Engineer: The target is a DUF695 domain-containing protein from Bacteroidota: MNQEKYAVDIDNTTQVYEFVSVGSKGAIQKLVQYTPLDENREFFNLGFGDKDPVSGKLNDLTVTNNGDTQKILATVADTVLHFTARYPDVWVFATGSTPARTRLYRMGITNHLNEIENKFEVLGLTNDGWQSFETGINYEAFLVKRKS

The starting design is a 93-residue minibinder: GMMEEIQKVVDKYANKLIKLFEKYGEENVDIEDVLQIMFDFIDELLEVVEKYLGDAPKPEKFDDIMWKVNDDPDLSLESVLEYMKQIVDKLLS

Modelled complex:
Amino acid sequence: MNQEKYAVDIDNTTQVYEFVSVGSKGAIQKLVQYTPLDENREFFNLGFGDKDPVSGKLNDLTVTNNGDTQKILATVADTVLHFTARYPDVWVFATGSTPARTRLYRMGITNHLNEIENKFEVLGLTNDGWQSFETGINYEAFLVKRKS
Amino acid sequence: GMMEEIQKVVDKYANKLIKLFEKYGEENVDIEDVLQIMFDFIDELLEVVEKYLGDAPKPEKFDDIMWKVNDDPDLSLESVLEYMKQIVDKLLS
């Protein structure tokens, strides 16, 4: 999909990405943050949400909607490309903080599936465990990794 | 039969949307609450179809409509009810 993206500011560790969503609710600061899930740094969590205006930290319980969700998802996908170019052998774990957000992630993946699968192996989590991503299935979470 | 159950599902979720918009007002309704109701609506519709026909379309059939819901800058009760109608029309086409 030819989707417009926001410009991102990247921290010196290449694990924190900041941008500003502009829309019906005004200018809303957003964060994408990659944090390790395991001691060997083979799995990273993708955290996304509003930047807390007081602490400056990620608030993944709040994602203010400016009517720009597809532009935001394209921006987050771009951070995945950037992060995994720096760390090509890791899995990126993603889920929404709500079932509706997780469903939107699935819709985003489905919308660009051919392009994503050219570069990434994509897994979805069901009650029966992880499986290769398939359309039509409600997943609880996603794992993505660059193909060698 | 199936059409009567589809109408019951439509009425159920239309009422949920009406109550949501009455509680918060159109300017204060959280889009994530609307999306959740609409996704649940689609899922329950597909359960009815599967019950009667033994198979159902994939939820992705309605993704285009759900992107419109999510991206609507002027979301109102009237527009969401119209999106519900579009989902039913697409289900039956």
């Amino acid at each position: 999909m030819n989707q417009e993206k926001y410009a991102v500011d990247i921290d010196n560790t290449t694990q924190v990405y900041e941008f500003v969503s502009v829309g019906s609710k005004g200018a809303i600061q957003k964060l994408v943050q990659y944090t390790p899930l395991d001691e060997n740094r083979e799995f990273f969590n993708l955290g996304f949400g509003d930047k807390d205006p007081v602490s400056g930290k990620l608030n993944d319980l709040t994602v203010t909607n400016n009517g720009d969700t597809q532009k935001i998802l394209a921006t987050v996908a771009d951070t995945v490309l950037h992060f995994t170019a720096r760390y090509p052998d890791v899995w990126v774990f993603a889920t929404g903080s709500t079932p509706a957000r997780t469903r939107l992630y699935r819709m985003g993946i489905t919308n660009h599936l051919n392009e994503i699968e050219n570069k990434f192996e994509v897994l979805g989590l069901t009650n029966d465990g992880w499986q290769s991503f398939e359309t039509g299935i409600n997943y609880e979470a996603f794992l993505v990794k660059r193909k060698s | 039969g199936m059409m009567e159950e589809i109408q019951k599902v439509v009425d159920k979720y239309a009422n949920k949307l009406i109550k949501l918009f009455e509680k918060y007002g159109e300017e204060n309704v959280d889009i994530e609450d609307v999306l959740q109701i609409m996704f649940d609506f689609i899922d329950e519709l597909l359960e009815v179809v599967e019950k009667y026909l033994g198979d159902a379309p994939k939820p992705e059939k309605f993704d285009d409509i759900m992107w419109k819901v999510n991206d609507d800058p002027d979301l109102s009760l009237e527009s969401v009810l119209e999106y519900m109608k579009q989902i039913v029309d697409k289900l039956l086409s």

How does it sit?

Analyst: Binder helix 2 lies against the target's T98 to M107 stretch. Helix 3 and the preceding loop reach from target T135 and G136, across M107, to N65 and T69. The structures and binding outcomes are all predictions, with no experimental measurements behind them.

Engineer: Binder W67, in helix 3, rests against target T69, Q70, L73, L104 and M107. What does W67H do?

Analyst: Predicted affinity decreases sharply. The mutant cannot be placed reliably, perhaps because histidine is too small and polar for this largely hydrophobic patch.

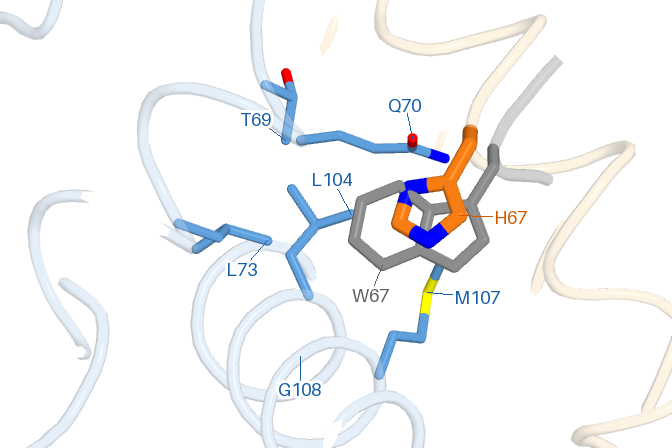
W67H near target T69, L73 and M107, with the old side chain gray, the new one orange and target residues blue. Dashes in these pictures mark polar contacts in a single prediction; the discussion ignores those that don't recur across predictions.

Engineer: Binder D63 also touches target M107. What about D63W/W67M?

Analyst: The calculation strongly disfavors it, and no dependable binding arrangement emerges. Losing the ring at 67 may matter, but the substitutions' effects cannot be separated.

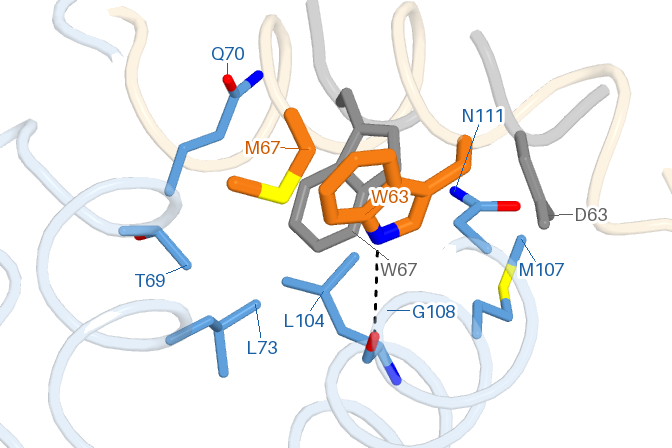
D63W/W67M near target L73, L104, M107 and N111.

Engineer: Binder Q36 hydrogen-bonds to the target's A100 backbone, while loop residue K58 bonds to target T135 and touches G136. And Q36N/K58E?

Analyst: Predicted affinity is essentially unchanged, so the starting design remains the current lead. Both replacements preserve those contacts, suggesting that positive charge at 58 is dispensable.

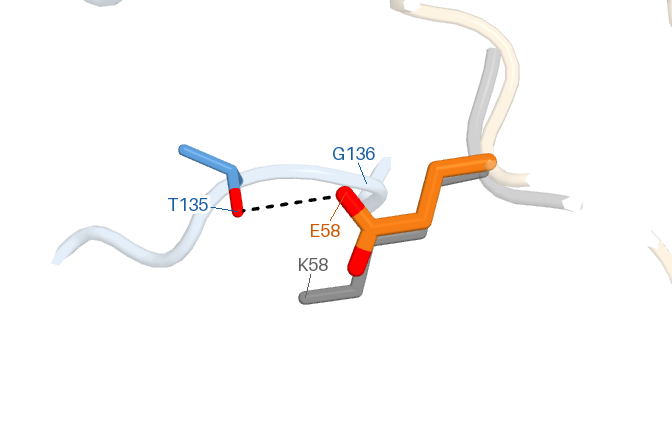
K58E beside target T135 and G136.

Engineer: Binder E32 hydrogen-bonds to target T98 and forms a salt bridge with R101. Binder N70 bonds to target N65 and T69 and touches L104. How does E32A/N70D fare?

Analyst: It is heavily disfavored by the calculation. A32 only grazes the target, while D70 bonds to target T69 and pairs with R101. That new salt bridge apparently cannot compensate for what is lost.

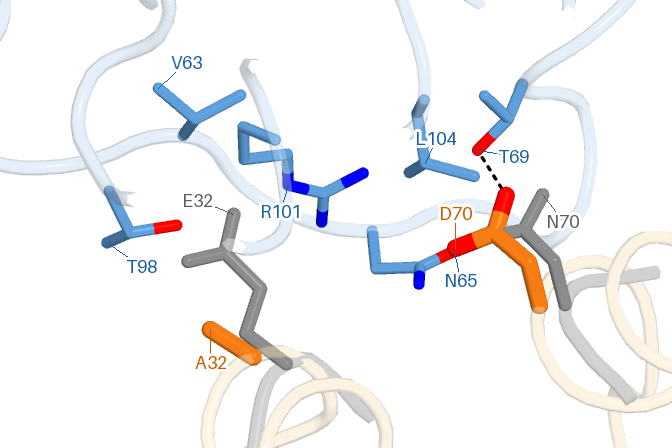
E32A/N70D with target N65, T69, T98 and R101.

Engineer: In helix 3, binder P59 touches target G136. Binder E60 pairs with target R106, bonds to the G136 backbone and touches T110 and T135. What follows from P59N/E60L?

Analyst: A large decrease in predicted affinity. N59 bonds to target R106 and G136, and binder D63 picks up a salt bridge to that arginine, but L60 offers only packing. Losing the acid at 60 may contribute, as may lost hydrogen bonds from binder K58 and N70.

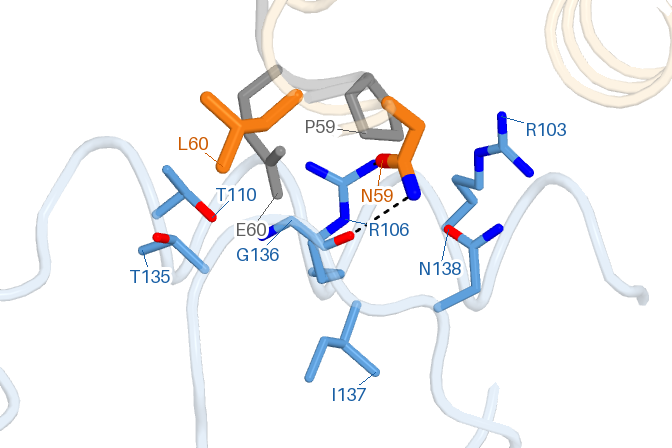
P59N/E60L with target R106, T135 and G136.

Engineer: Binder I31, in helix 2, brushes target N65, and Q36 has its bond to target A100. What about I31S/Q36W?

Analyst: Predicted affinity decreases. S31 bonds to target N65 as binder N70 loses that bond. W36 lies against target P99 and A100, packing that may not repay the missing backbone bond.

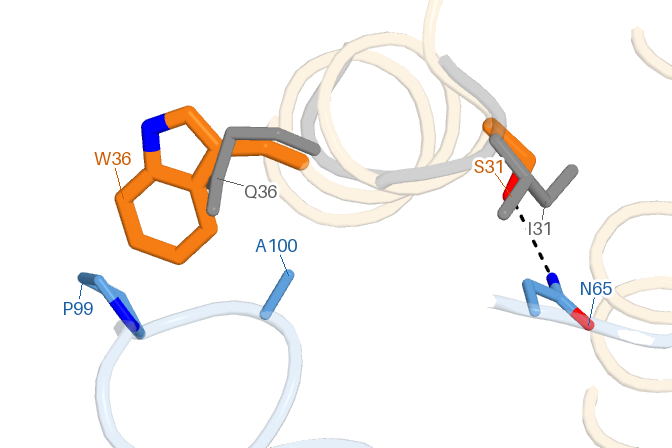
I31S/Q36W with target N65, P99 and A100.

Engineer: Back at binder W67, on the patch around target L73, L104 and M107, how does W67F compare?

Analyst: The calculation disfavors it. Phenylalanine keeps most contacts but loses target L104, although binder D71 gains bonds to target T69. The penalty is milder than histidine's, suggesting that both size and hydrophobicity matter.

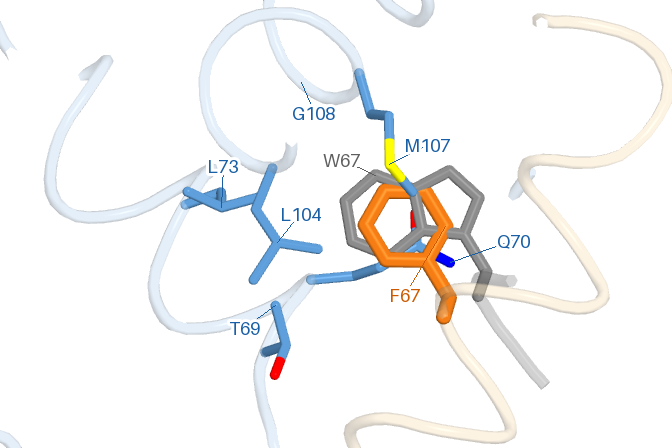
W67F among target T69, L73, L104 and M107.

Engineer: In helix 2, binder F39 nestles against target A100, R103 and M107, and D43 pairs with target R103. What does F39W/D43H give?

Analyst: Much lower predicted affinity, with no reliable placement. The larger ring might crowd the site, or removing the acid might cost an important salt bridge.

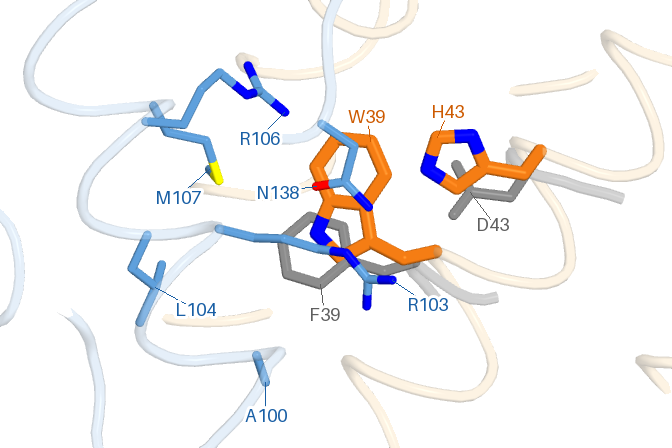
F39W/D43H near target A100, R103 and M107.

Engineer: With I31 grazing target N65, and E32 engaging target T98 and R101, what about I31M/E32D?

Analyst: Predicted affinity increases, and this mutant becomes the current lead. D32 retains the hydrogen bond and salt bridge and adds packing against target T98. M31 still scarcely reaches target N65, and binder N70 loses its bond there. The shorter acid may fit more snugly, though neither substitution is isolated.

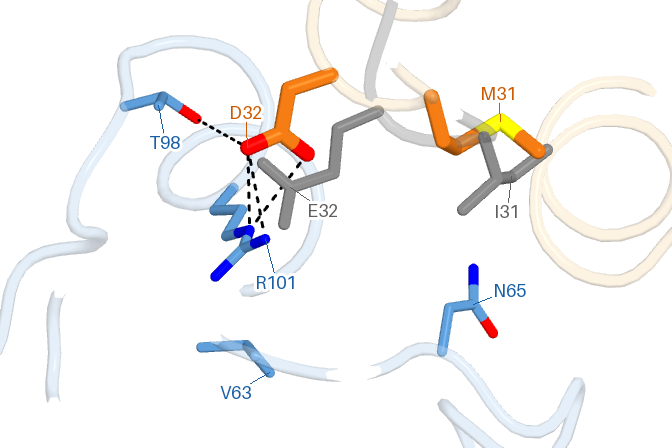
I31M/E32D with target N65, T98 and R101.

Engineer: In this lead, Q36 bonds to target A100 and K58 to target T135. How does Q36L/K58R do?

Analyst: It is disfavored by the calculation. R58 bonds to both the side chain and backbone of target T135, but L36 only skims target P99 and A100. Losing the amide's hydrogen bond is a plausible cause, consistent with the asparagine and tryptophan mutants.

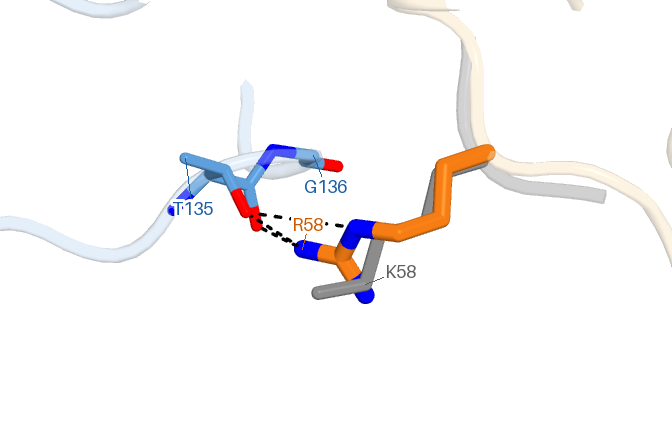
K58R beside target T135 and G136.

Engineer: P59 now has only glancing contact with target R103, R106 and G136, while E60 still pairs with target R106. And P59M/E60D?

Analyst: The calculation favors it, so both substitutions join the current lead. M59 spreads over target R103, R106, G136, I137 and N138. D60 keeps the salt bridge and backbone bond, and binder D63 also pairs with target R106, though D32 loses its bond to target T98. Broader packing with the charge preserved probably explains the gain.

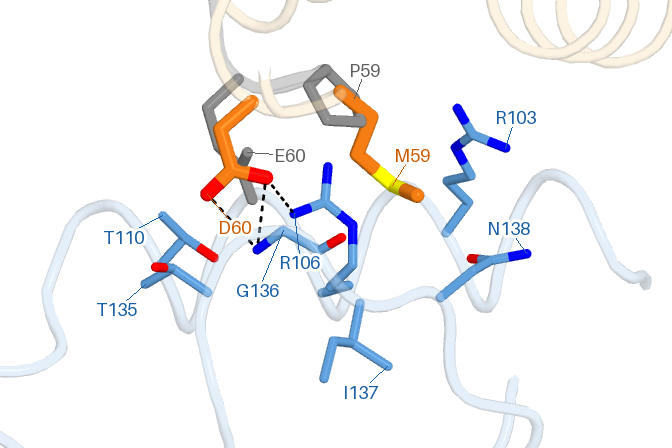
P59M/E60D with target R103, R106 and T135 through N138.

Engineer: D32 pairs with target R101, and D60 with target R106. What happens with D32W/D60M?

Analyst: Predicted affinity decreases steeply. W32 bonds to the target's V63 backbone and packs widely, and M60 touches target T135 and G136. Both positions lose their salt bridges, which extra bulk seemingly cannot replace.

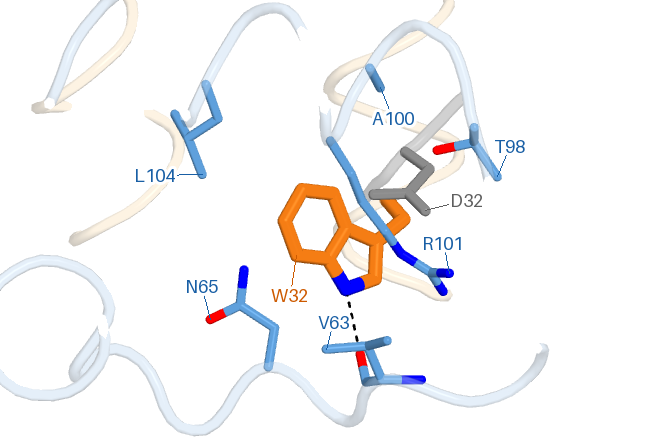
D32W with target V63, N65, R101 and L104.

Engineer: Besides target R106, D60 contacts target T135 and the G136 backbone. What about D60V alone?

Analyst: That mutant is disfavored by the calculation. Valine makes only faint contact, binder K58 loses its hydrogen bond, and binder M59 loses some packing. The acid likely both engages the arginine and steadies its own neighbors.

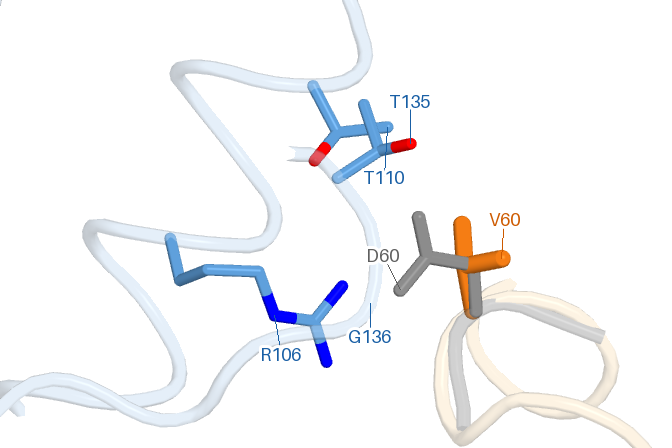
D60V with target R106, T110, T135 and G136.

Engineer: F39 sits against target A100, R103 and M107, whereas D71, in helix 3, hardly reaches target T69 and Q70. How does F39A/D71Q fare?

Analyst: There is a large decrease in predicted affinity. Q71 bonds to target Q70, but A39 retains only target R103, and binder L35 loses target L104. Removing the ring plausibly leaves a gap, though it is not removed on its own.

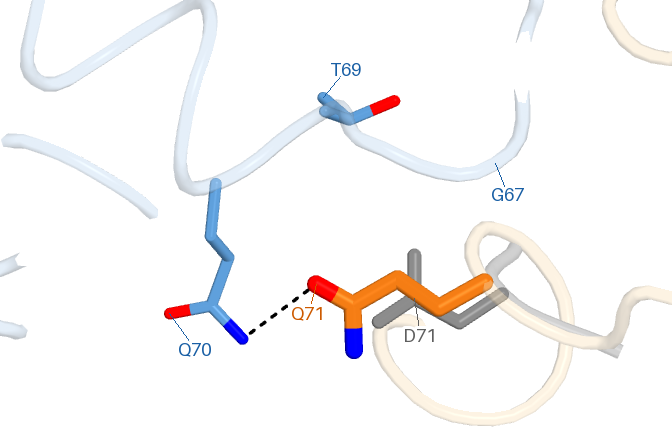
D71Q near target G67, T69 and Q70.

Engineer: M31 brushes target N65, and D63 pairs with target R106 while touching M107. What does M31E/D63I do?

Analyst: The calculation strongly disfavors it. E31 rests against target N65, and I63 keeps target M107 but cannot form the salt bridge. Binder K58 and M59 also lose contacts, so disruption around target R106 may be responsible.

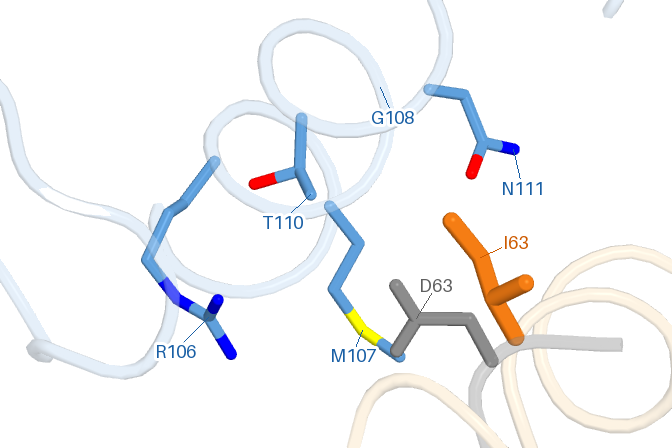
D63I with target R106, M107 and T110.

Engineer: N70 now bonds to target T69 and touches L104. What about N70A?

Analyst: Predicted affinity increases, making this the current lead. A70 sits against target T69 and bonds to it through its own backbone. Binder D71 gains bonds to the target's T69 and Q70 backbone, and M31 settles against target N65, although W67 loses target L104. A smaller side chain may let helix 3 approach more closely.

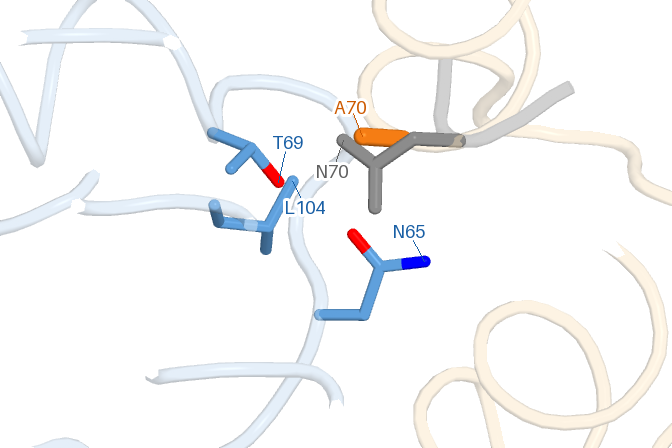
N70A with target N65, T69 and L104.

Engineer: D60 engages target R106, T135 and G136, and M66, in helix 3, touches target M107. And D60G/M66R?

Analyst: It is heavily disfavored by the calculation, with no trustworthy placement. Glycine removes the acid and may loosen the helix, while arginine brings positive charge toward an arginine-rich surface. Either could contribute.

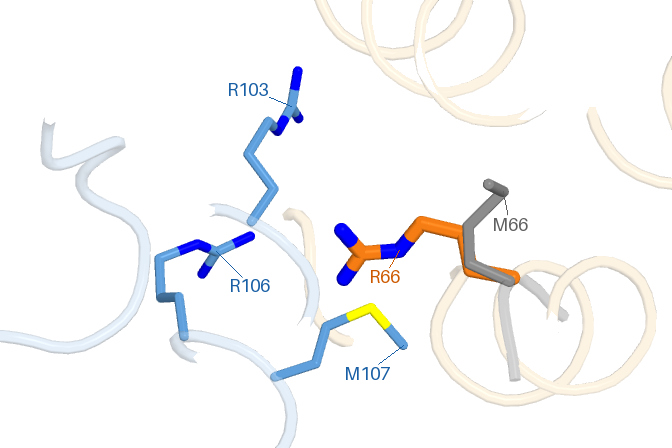
M66R near target R103, R106 and M107.

Engineer: Which design comes out best overall?

Analyst: The one carrying I31M/E32D/P59M/E60D/N70A, with predicted affinity far above the starting design's: GMMEEIQKVVDKYANKLIKLFEKYGEENVDMDDVLQIMFDFIDELLEVVEKYLGDAPKMDKFDDIMWKVADDPDLSLESVLEYMKQIVDKLLS

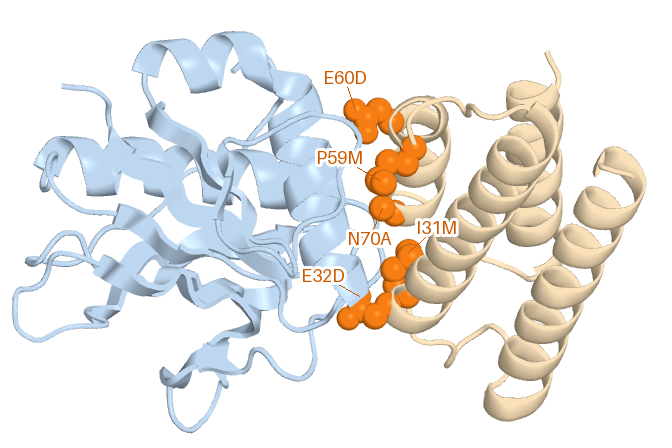
The final complex, with the target pale blue, the binder pale orange and side chains that differ from the start as orange spheres.

Engineer: What does this target want from a binder?

Analyst: The predictions favor an aromatic center flanked by acids. Binder F39 and W67 cover the surface around target M107, with tryptophan preferred among the residues tried at 67. Binder D32 faces target R101, D43 faces target R103, and D60 and D63 face target R106. Among these acids, only D60 is supported by a single substitution.

They also favor a small alanine at binder position 70, and methionines at 31 and 59 together with their neighboring aspartates. Position 36 appears to suit a hydrogen-bonding amide, while 58 seems to accept either charge. The changes to avoid, on these predictions, are shrinking the aromatic residues and trading the acids for hydrophobic side chains, even where that adds packing.